Engineer: This site mixes a greasy, glycine-lined pocket with charged rims and exposed loops. How can a 78-residue minibinder cover the nonpolar surface while satisfying the polar groups? The target is a probable nicotinate-nucleotide adenylyltransferase from the Microgenomates group.

Target: MNITVFGGAFDPPHLGHLAVTRALLEQKLADEVWLLPVKIHAFEKNLSNEQHRLAMLELIHSPQTRIEVAELEQTGVNYTYKTLVALAAKHPEQTFSFVVGSDNLKQFHRWDEYEALIARFPFFIYPRAGYPLEPLYQNMRVIPHVQPVQVSSTQVRERVAAGTSISDLVHPLVERYIQDHTLYVGTAYIDKSSQRSR

Starting binder: NLDEKYEALVAAMRELQKKMQAADDDFGGGRKKDAAELEELAEAYRALKKKYEEGKATPEDVAEIERRLDAFAKRFDQ

Folding the sequences together gives this model.
Amino acid sequence: MNITVFGGAFDPPHLGHLAVTRALLEQKLADEVWLLPVKIHAFEKNLSNEQHRLAMLELIHSPQTRIEVAELEQTGVNYTYKTLVALAAKHPEQTFSFVVGSDNLKQFHRWDEYEALIARFPFFIYPRAGYPLEPLYQNMRVIPHVQPVQVSSTQVRERVAAGTSISDLVHPLVERYIQDHTLYVGTAYIDKSSQRSR
Amino acid sequence: NLDEKYEALVAAMRELQKKMQAADDDFGGGRKKDAAELEELAEAYRALKKKYEEGKATPEDVAEIERRLDAFAKRFDQ
Repeated sequence: MNITVFGGAFDPPHLGHLAVTRALLEQKLADEVWLLPVKIHAFEKNLSNEQHRLAMLELIHSPQTRIEVAELEQTGVNYTYKTLVALAAKHPEQTFSFVVGSDNLKQFHRWDEYEALIARFPFFIYPRAGYPLEPLYQNMRVIPHVQPVQVSSTQVRERVAAGTSISDLVHPLVERYIQDHTLYVGTAYIDKSSQRSR
Repeated sequence: NLDEKYEALVAAMRELQKKMQAADDDFGGGRKKDAAELEELAEAYRALKKKYEEGKATPEDVAEIERRLDAFAKRFDQ
């Protein structure tokens, strides 16, 4: 099977993530999409945050998707090349590709082992509003026939902190989960005075 | 003087983390070769925070982390 790996924080998952997944599957660019939640680098690690991201991914995954926790289970820093090599070795009958947003293109050369990564694994590029579709390395192709993604997890978190609706940004089950667990409403998101103390 | 320097460092670190989180939020970001340096910086910051809360931090302790933060932040945008 052709498997496209979709890495991200998914904090929270939003309609842009669903749109990318749908485009890959409906256009037959992938047989399955594996959602690969990454470790979040933070001053304080929070096990309940990680479990919340996984729980929200479980609400939106389907028979053609899989939640792949390999990067959450690794010790140390996550590197995409190392992760994809390990997945390919574990699943020798599968072929792996990776999907990223166009916001990653300018700095792709800073990715660990980026030349080996792009030489071995095809990349799909999903357009994001405000981010050019360049540079394109030789093993990258832009997903055709899609609208650029406007939504971000940062936008979702900011709206929750501000008390404004997120119904247009996330799946209804994810919205309910965020509300039921009071996610993203903490003082750190609301207290903007700390940004002015400098 | 120490408290003011520490609060300025906290604000700068929060801003960097917010920028890093935004870059990593969507669509596969955050796999750069400088990720190990970021984790080391975060560990050093956490150690400084503990030292400060115990009343044992010096202005030199704060200045060291500030210098590393500034150097990293300049490279992050390039």

Analyst: Every structure and binding effect here is a model's prediction, untested by assay. Residues are the binder's unless marked as the target's, and each candidate is compared with the parent, the best design so far.

Engineer: M13 rests on target F43, and D24 has no steady partner. Would M13K with D24E tighten or loosen the predicted grip?

Analyst: Tighten it, so this becomes the parent. K13 still covers target F43, probably with its hydrocarbon stem, while the longer E24 just reaches target A9 and I40. Either swap could be responsible.

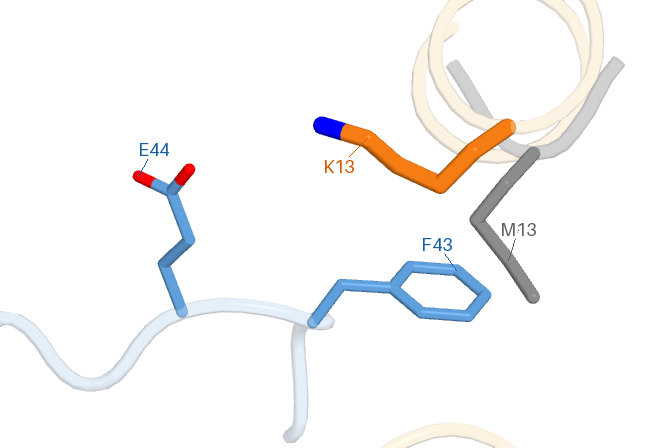
M13K beside target F43 and E44, with the old side chain gray, the new orange and target residues blue. In every panel, a dashed line is a polar contact in that particular model; the text follows the consensus of the predictions, so the two can differ.

Engineer: K33 hydrogen-bonds to target R110, backbone to backbone, and F76 grazes that arginine. Tell me whether K33D with F76Q gains or loses predicted affinity.

Analyst: Neither, so the parent stays. D33 adds a salt bridge to target R110, and Q76 a backbone bond to target Q107. Such exposed pairings may barely repay the water they displace.

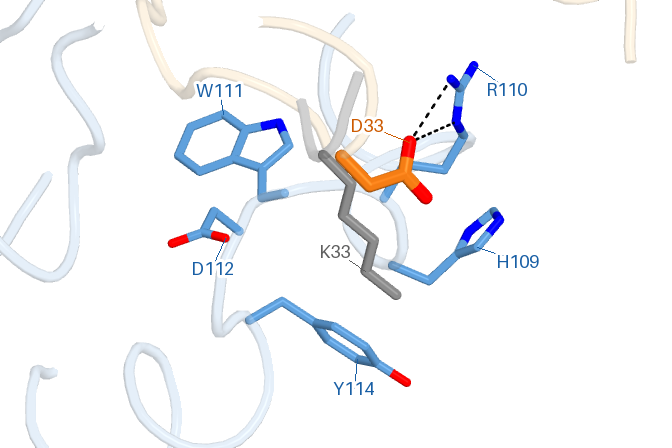
K33D near target R110, W111 and D112.

Engineer: F27 fills the pocket around target F6, H17, V20 and V149. R31 lies along target V77 to Y79. Do F27N and R31P sacrifice binding strength?

Analyst: Yes, predicted strength is sacrificed. N27 only brushes the pocket, and P31 only brushes target R110. A small amide probably cannot replace the buried ring, though proline may also distort the loop.

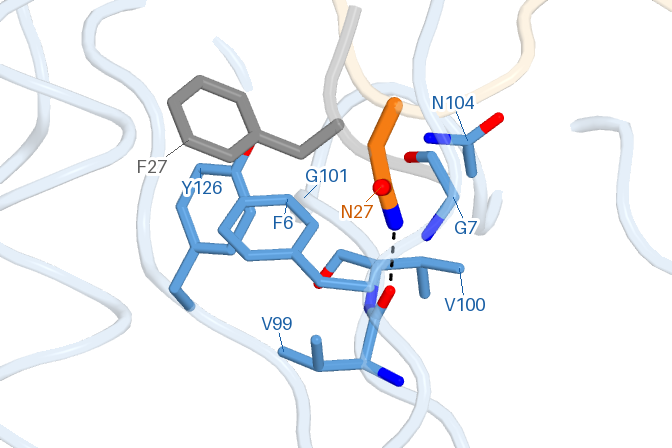
F27N among target F6, G7, V100 and N104.

Engineer: L16 leans on target F43. E39 hydrogen-bonds to target H41 and touches target V77. Would you keep L16G with E39A or drop it?

Analyst: Drop it; predicted binding suffers. G16 scarcely reaches target F43, and A39 touches target H41 without the hydrogen bond. Glycine may also loosen the first helix.

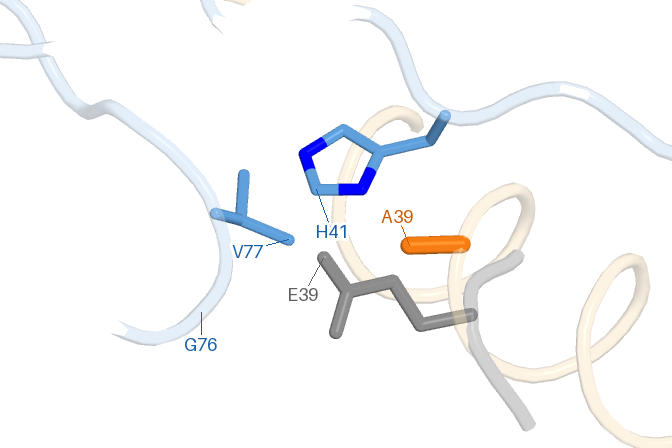
E39A beside target H41 and V77.

Engineer: Take L16 on target F43 again, and F76 grazing target R110. Does your best estimate have L16R with F76L strengthening, weakening or preserving binding?

Analyst: Weakening, by this estimate. Neither replacement holds a steady contact. Since position 76 tolerated glutamine, I suspect the lost leucine cover on target F43.

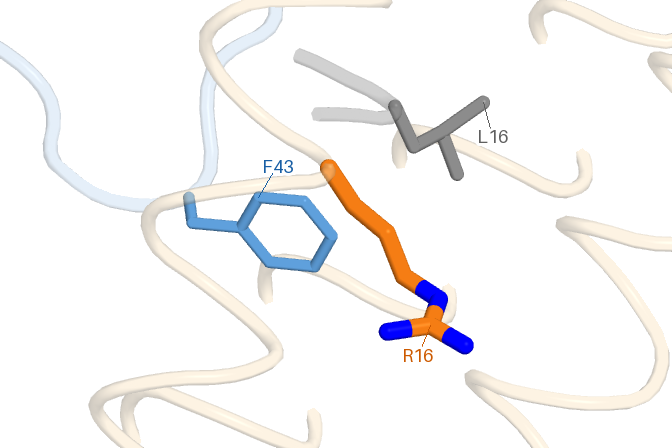
L16R beside target F43.

Engineer: E24 grazes target A9 and I40, E39 bonds to target H41, and binder A42 meets target F43. Would E24F, E39T and A42Y tighten or loosen the grip?

Analyst: Loosen it, the prediction says. The binder's placement is too uncertain to read contacts. Two new rings might crowd the site, but that is conjecture.

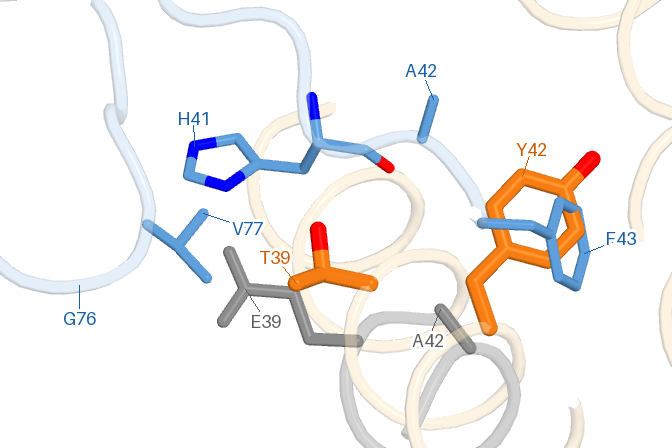
E39T and A42Y, overlaid on the parent's pose, near target H41, F43 and V77.

Engineer: Besides those contacts of E24 and E39, L41 skims target F43 and K49 pairs with target E44. Tell me whether E24G, E39T, L41F and K49R gain or lose affinity.

Analyst: They lose predicted affinity, again without a trustworthy placement. Both unplaced candidates alter E24 and E39, which suggests those glutamates matter but isolates neither.

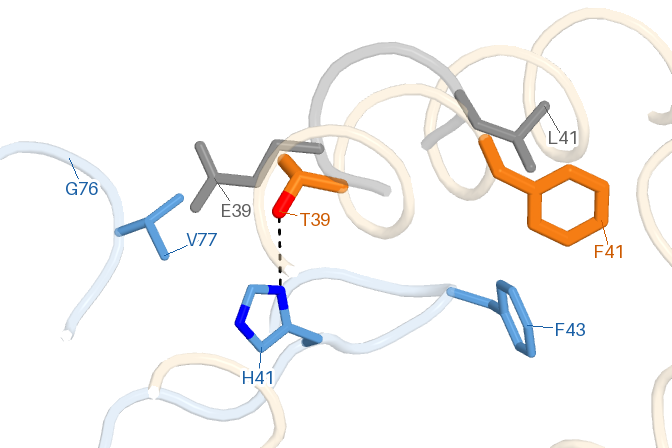
E39T and L41F near target H41, F43 and V77.

Engineer: Q21 rests on target R157, while G28 and K33 make backbone bonds to target G7 and R110, respectively. Do Q21H, G28S and K33Y sacrifice strength?

Analyst: Yes, in the model. H21 gains a hydrogen bond to target D11, but both backbone bonds vanish. Even serine may disturb a loop shape that glycine allows.

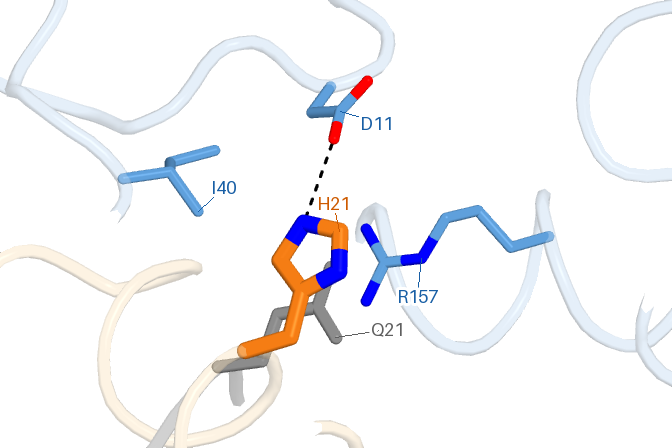
Q21H among target D11, I40 and R157.

Engineer: M20 and binder A42 touch target F43, L38 skims target H41 and F43, and K32 sits against target R110. Keep or drop M20I, K32G, L38I and A42I?

Analyst: Keep them as the new parent; predicted binding improves. I38 settles on target H41, and I42 spans target H41 to F43, though I20 makes only light contact. Q17 gains bonds to that loop's backbone, and G32 removes a positive charge beside target R110. Better packing and less repulsion both plausibly help.

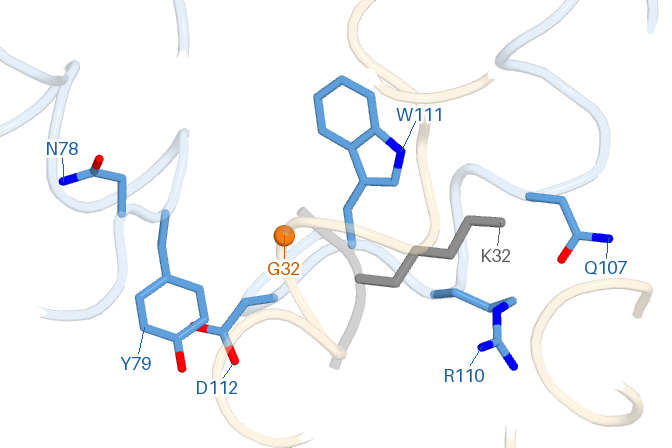
K32G near target Y79, R110 and D112.

Engineer: G28 and G30 lightly touch target W111, E39 bonds to target H41, and F76 grazes target R110. What is your estimate for G28L, G30R, E39Q and F76E?

Analyst: They weaken binding greatly, by this estimate. L28 packs against target G7 and W111, and R30 bonds to target H41, but Q39 leaves that histidine and E76 has no steady partner. The new contacts may come at the price of a strained loop.

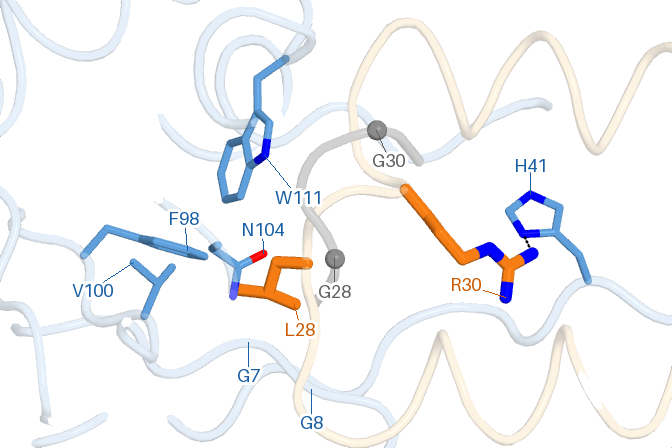
G28L and G30R near target G7, H41 and W111.

Engineer: D26 pairs with target R128 but lies near target D103. R31 now rests on target V38. Would D26S with R31E tighten or loosen the grip?

Analyst: Tighten it, as modelled, making this the parent. S26 gives up the salt bridge but removes the acid-to-acid encounter. E31 lies against target Y79 and W111 and hydrogen-bonds to target T80. Relieved repulsion or the new bonds could explain it.

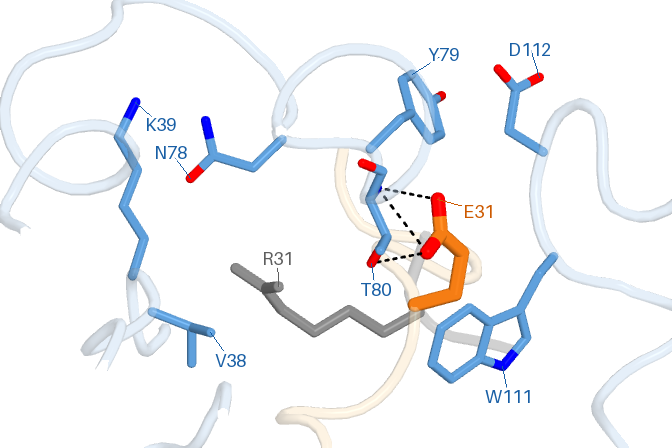
R31E among target Y79, T80 and W111.

Engineer: K13 and Y45 both cover target F43 and bond to target E44. Tell me whether K13L with Y45D gains or loses affinity.

Analyst: It loses predicted affinity. Both replacements still touch target F43, but neither engages target E44, and R46 loses its bonds to that loop. Aspartate probably also repels the nearby glutamate.

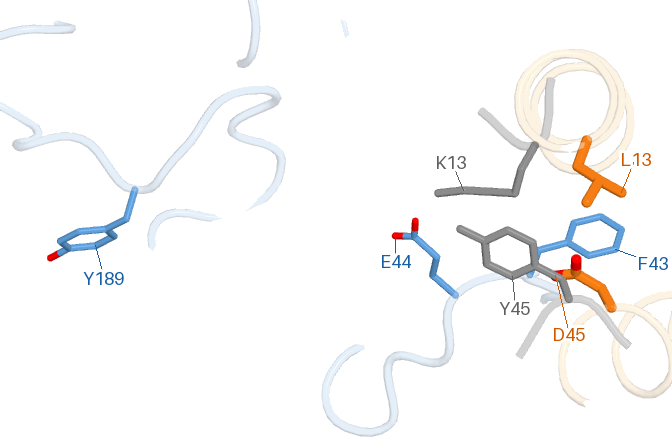
K13L and Y45D beside target F43 and E44.

Engineer: K13 has those same partners, while D25 hydrogen-bonds to target T154 and pairs with target R157. Do K13L and D25F sacrifice strength?

Analyst: Yes, a great deal is predicted to go. The binder shifts, with F25 moving toward target V38, F98 and W111, and L13 touching target F43 and I190. Losing the aspartate's polar anchor probably outweighs the new greasy contacts.

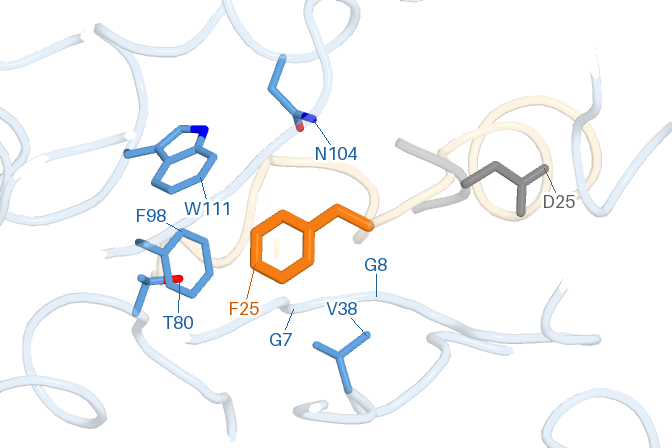
D25F near target V38, F98 and W111, with the parent laid onto the candidate's pose.

Engineer: G28 bonds to the backbone of target G7, and Y45 engages target F43 and E44. Keep or drop G28Y with Y45A?

Analyst: Drop it; predicted binding suffers badly. The pose moves, Y28 lies on target W111, and F27 leaves target F6 and H14. A45 touches target F43 but cannot bond to target E44. The bulky Y28 may lever the loop out of place.

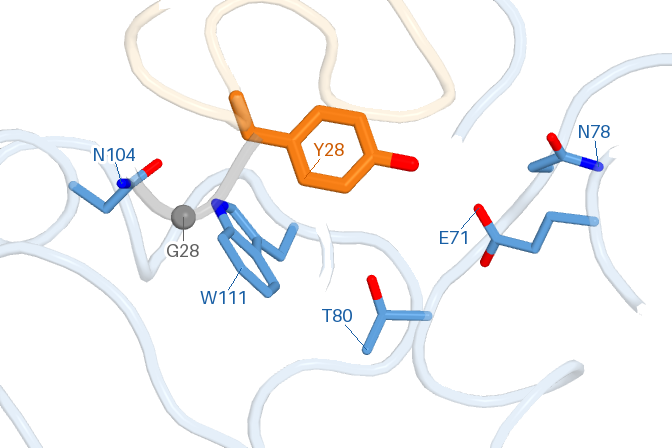
G28Y near target T80, N104 and W111, with the parent laid onto the candidate's pose.

Engineer: R14, I65 and A71 have no steady target contacts. Would you estimate that R14D, I65L and A71E strengthen, weaken or preserve binding?

Analyst: Strengthen, by this estimate, so they enter the parent. D14 merely brushes target I190, and the others remain without partners. The contacts do not explain this gain.

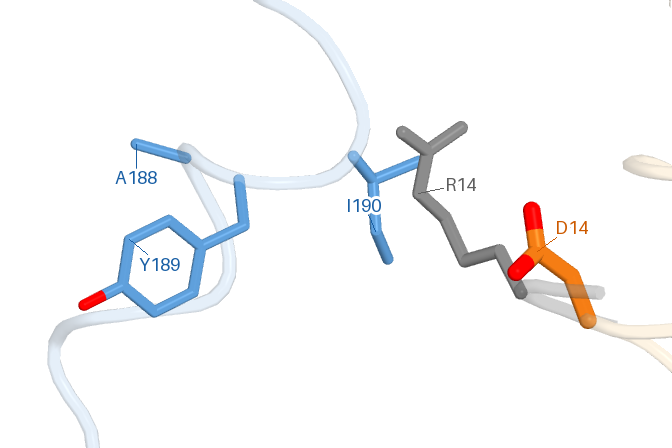
R14D near target Y189 and I190.

Engineer: Q21 rests on target R157, S26 now bonds to target N104, and I42 spans target H41 to F43. Would Q21R, S26D and I42A tighten or loosen the grip?

Analyst: Loosen it sharply, in the prediction. R21 pairs with target D11 but faces the like charge of target R157. D26 loses the hydrogen bond, and binder A42 reaches only target F43. All three could contribute.

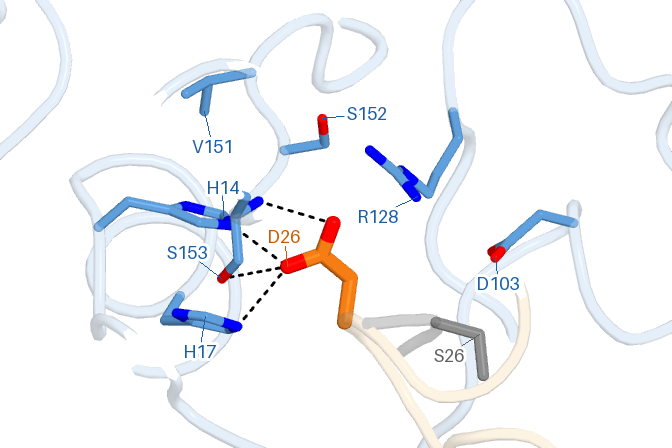
S26D near target H17, D103 and R128.

Engineer: Q17 and R46 bond to the backbone around target F43, F27 fills the pocket, and F76 grazes target Q107 and R110. Do Q17H, F27W, R46Y and F76G gain or lose affinity?

Analyst: They lose much predicted affinity. W27 keeps most pocket contacts, but H17 loses its hydrogen bonds, Y46 retains only the one to target F43, and G76 has no partner. A weaker hold on that loop is plausible, so the tryptophan cannot be singled out.

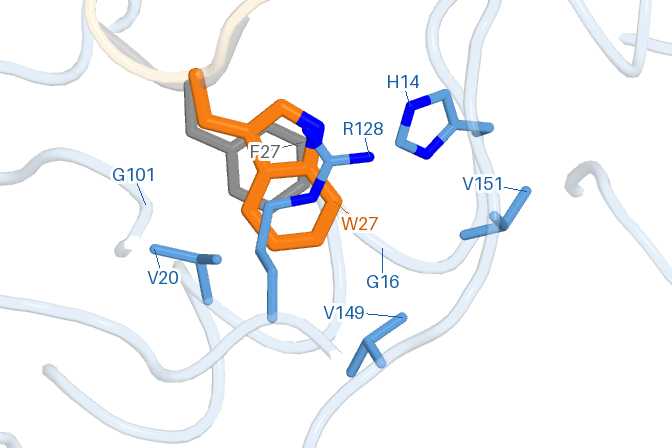
F27W among target H14, V20, R128 and V149.

Engineer: E24 now bonds to target A9 and H41 and rests on target I40. I42 spans target H41 to F43. Do E24D and I42A sacrifice strength?

Analyst: Yes, heavily, as computed. D24 keeps target H41 but loses target A9 and I40, while binder A42 touches only target F43. Both shorter side chains probably leave gaps against that loop.

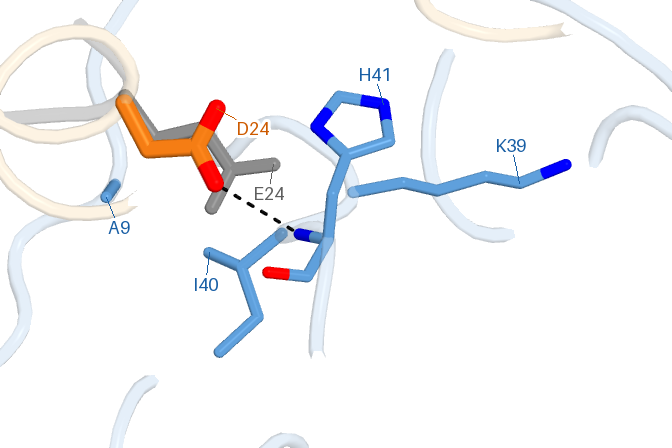
E24D beside target A9, I40 and H41.

Engineer: Which design comes out best?

Analyst: The parent completed by R14D, I65L and A71E. It is predicted to bind far better than the start, with a confidently modelled interface.

Final binder: NLDEKYEALVAAKDELQKKIQAAEDSFGGGEGKDAAEIEELIEAYRALKKKYEEGKATPEDVAELERRLDEFAKRFDQ

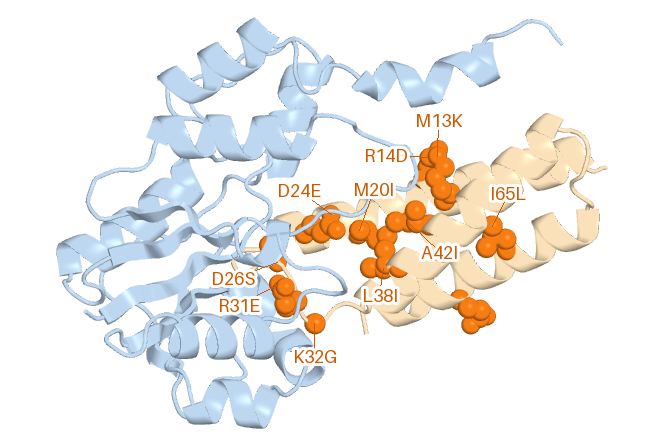
The final complex, target pale blue and binder pale orange, with side chains that differ from the start as orange spheres.

Engineer: So what does this target want from a binder?

Analyst: The predictions favor F27 in the pocket, followed by glycines at 28 and 29 whose backbones meet target G7. They favor an acid at 25 for target T154 and R157, a small neutral serine at 26, and glutamate at 31 against target Y79, T80 and W111.

Along the target's I40 to E44 loop, they favor nonpolar cover from L16, I38 and I42, hydrogen bonds from Q17, E24, E39 and R46, and K13, Y45 and K49 to engage target E44.

They disfavor side chains at 28, a ring at 25, shortening 24 and 42, and like charges facing target E44, D103, R110 or R157. Because every candidate combines swaps, each preference remains an inference.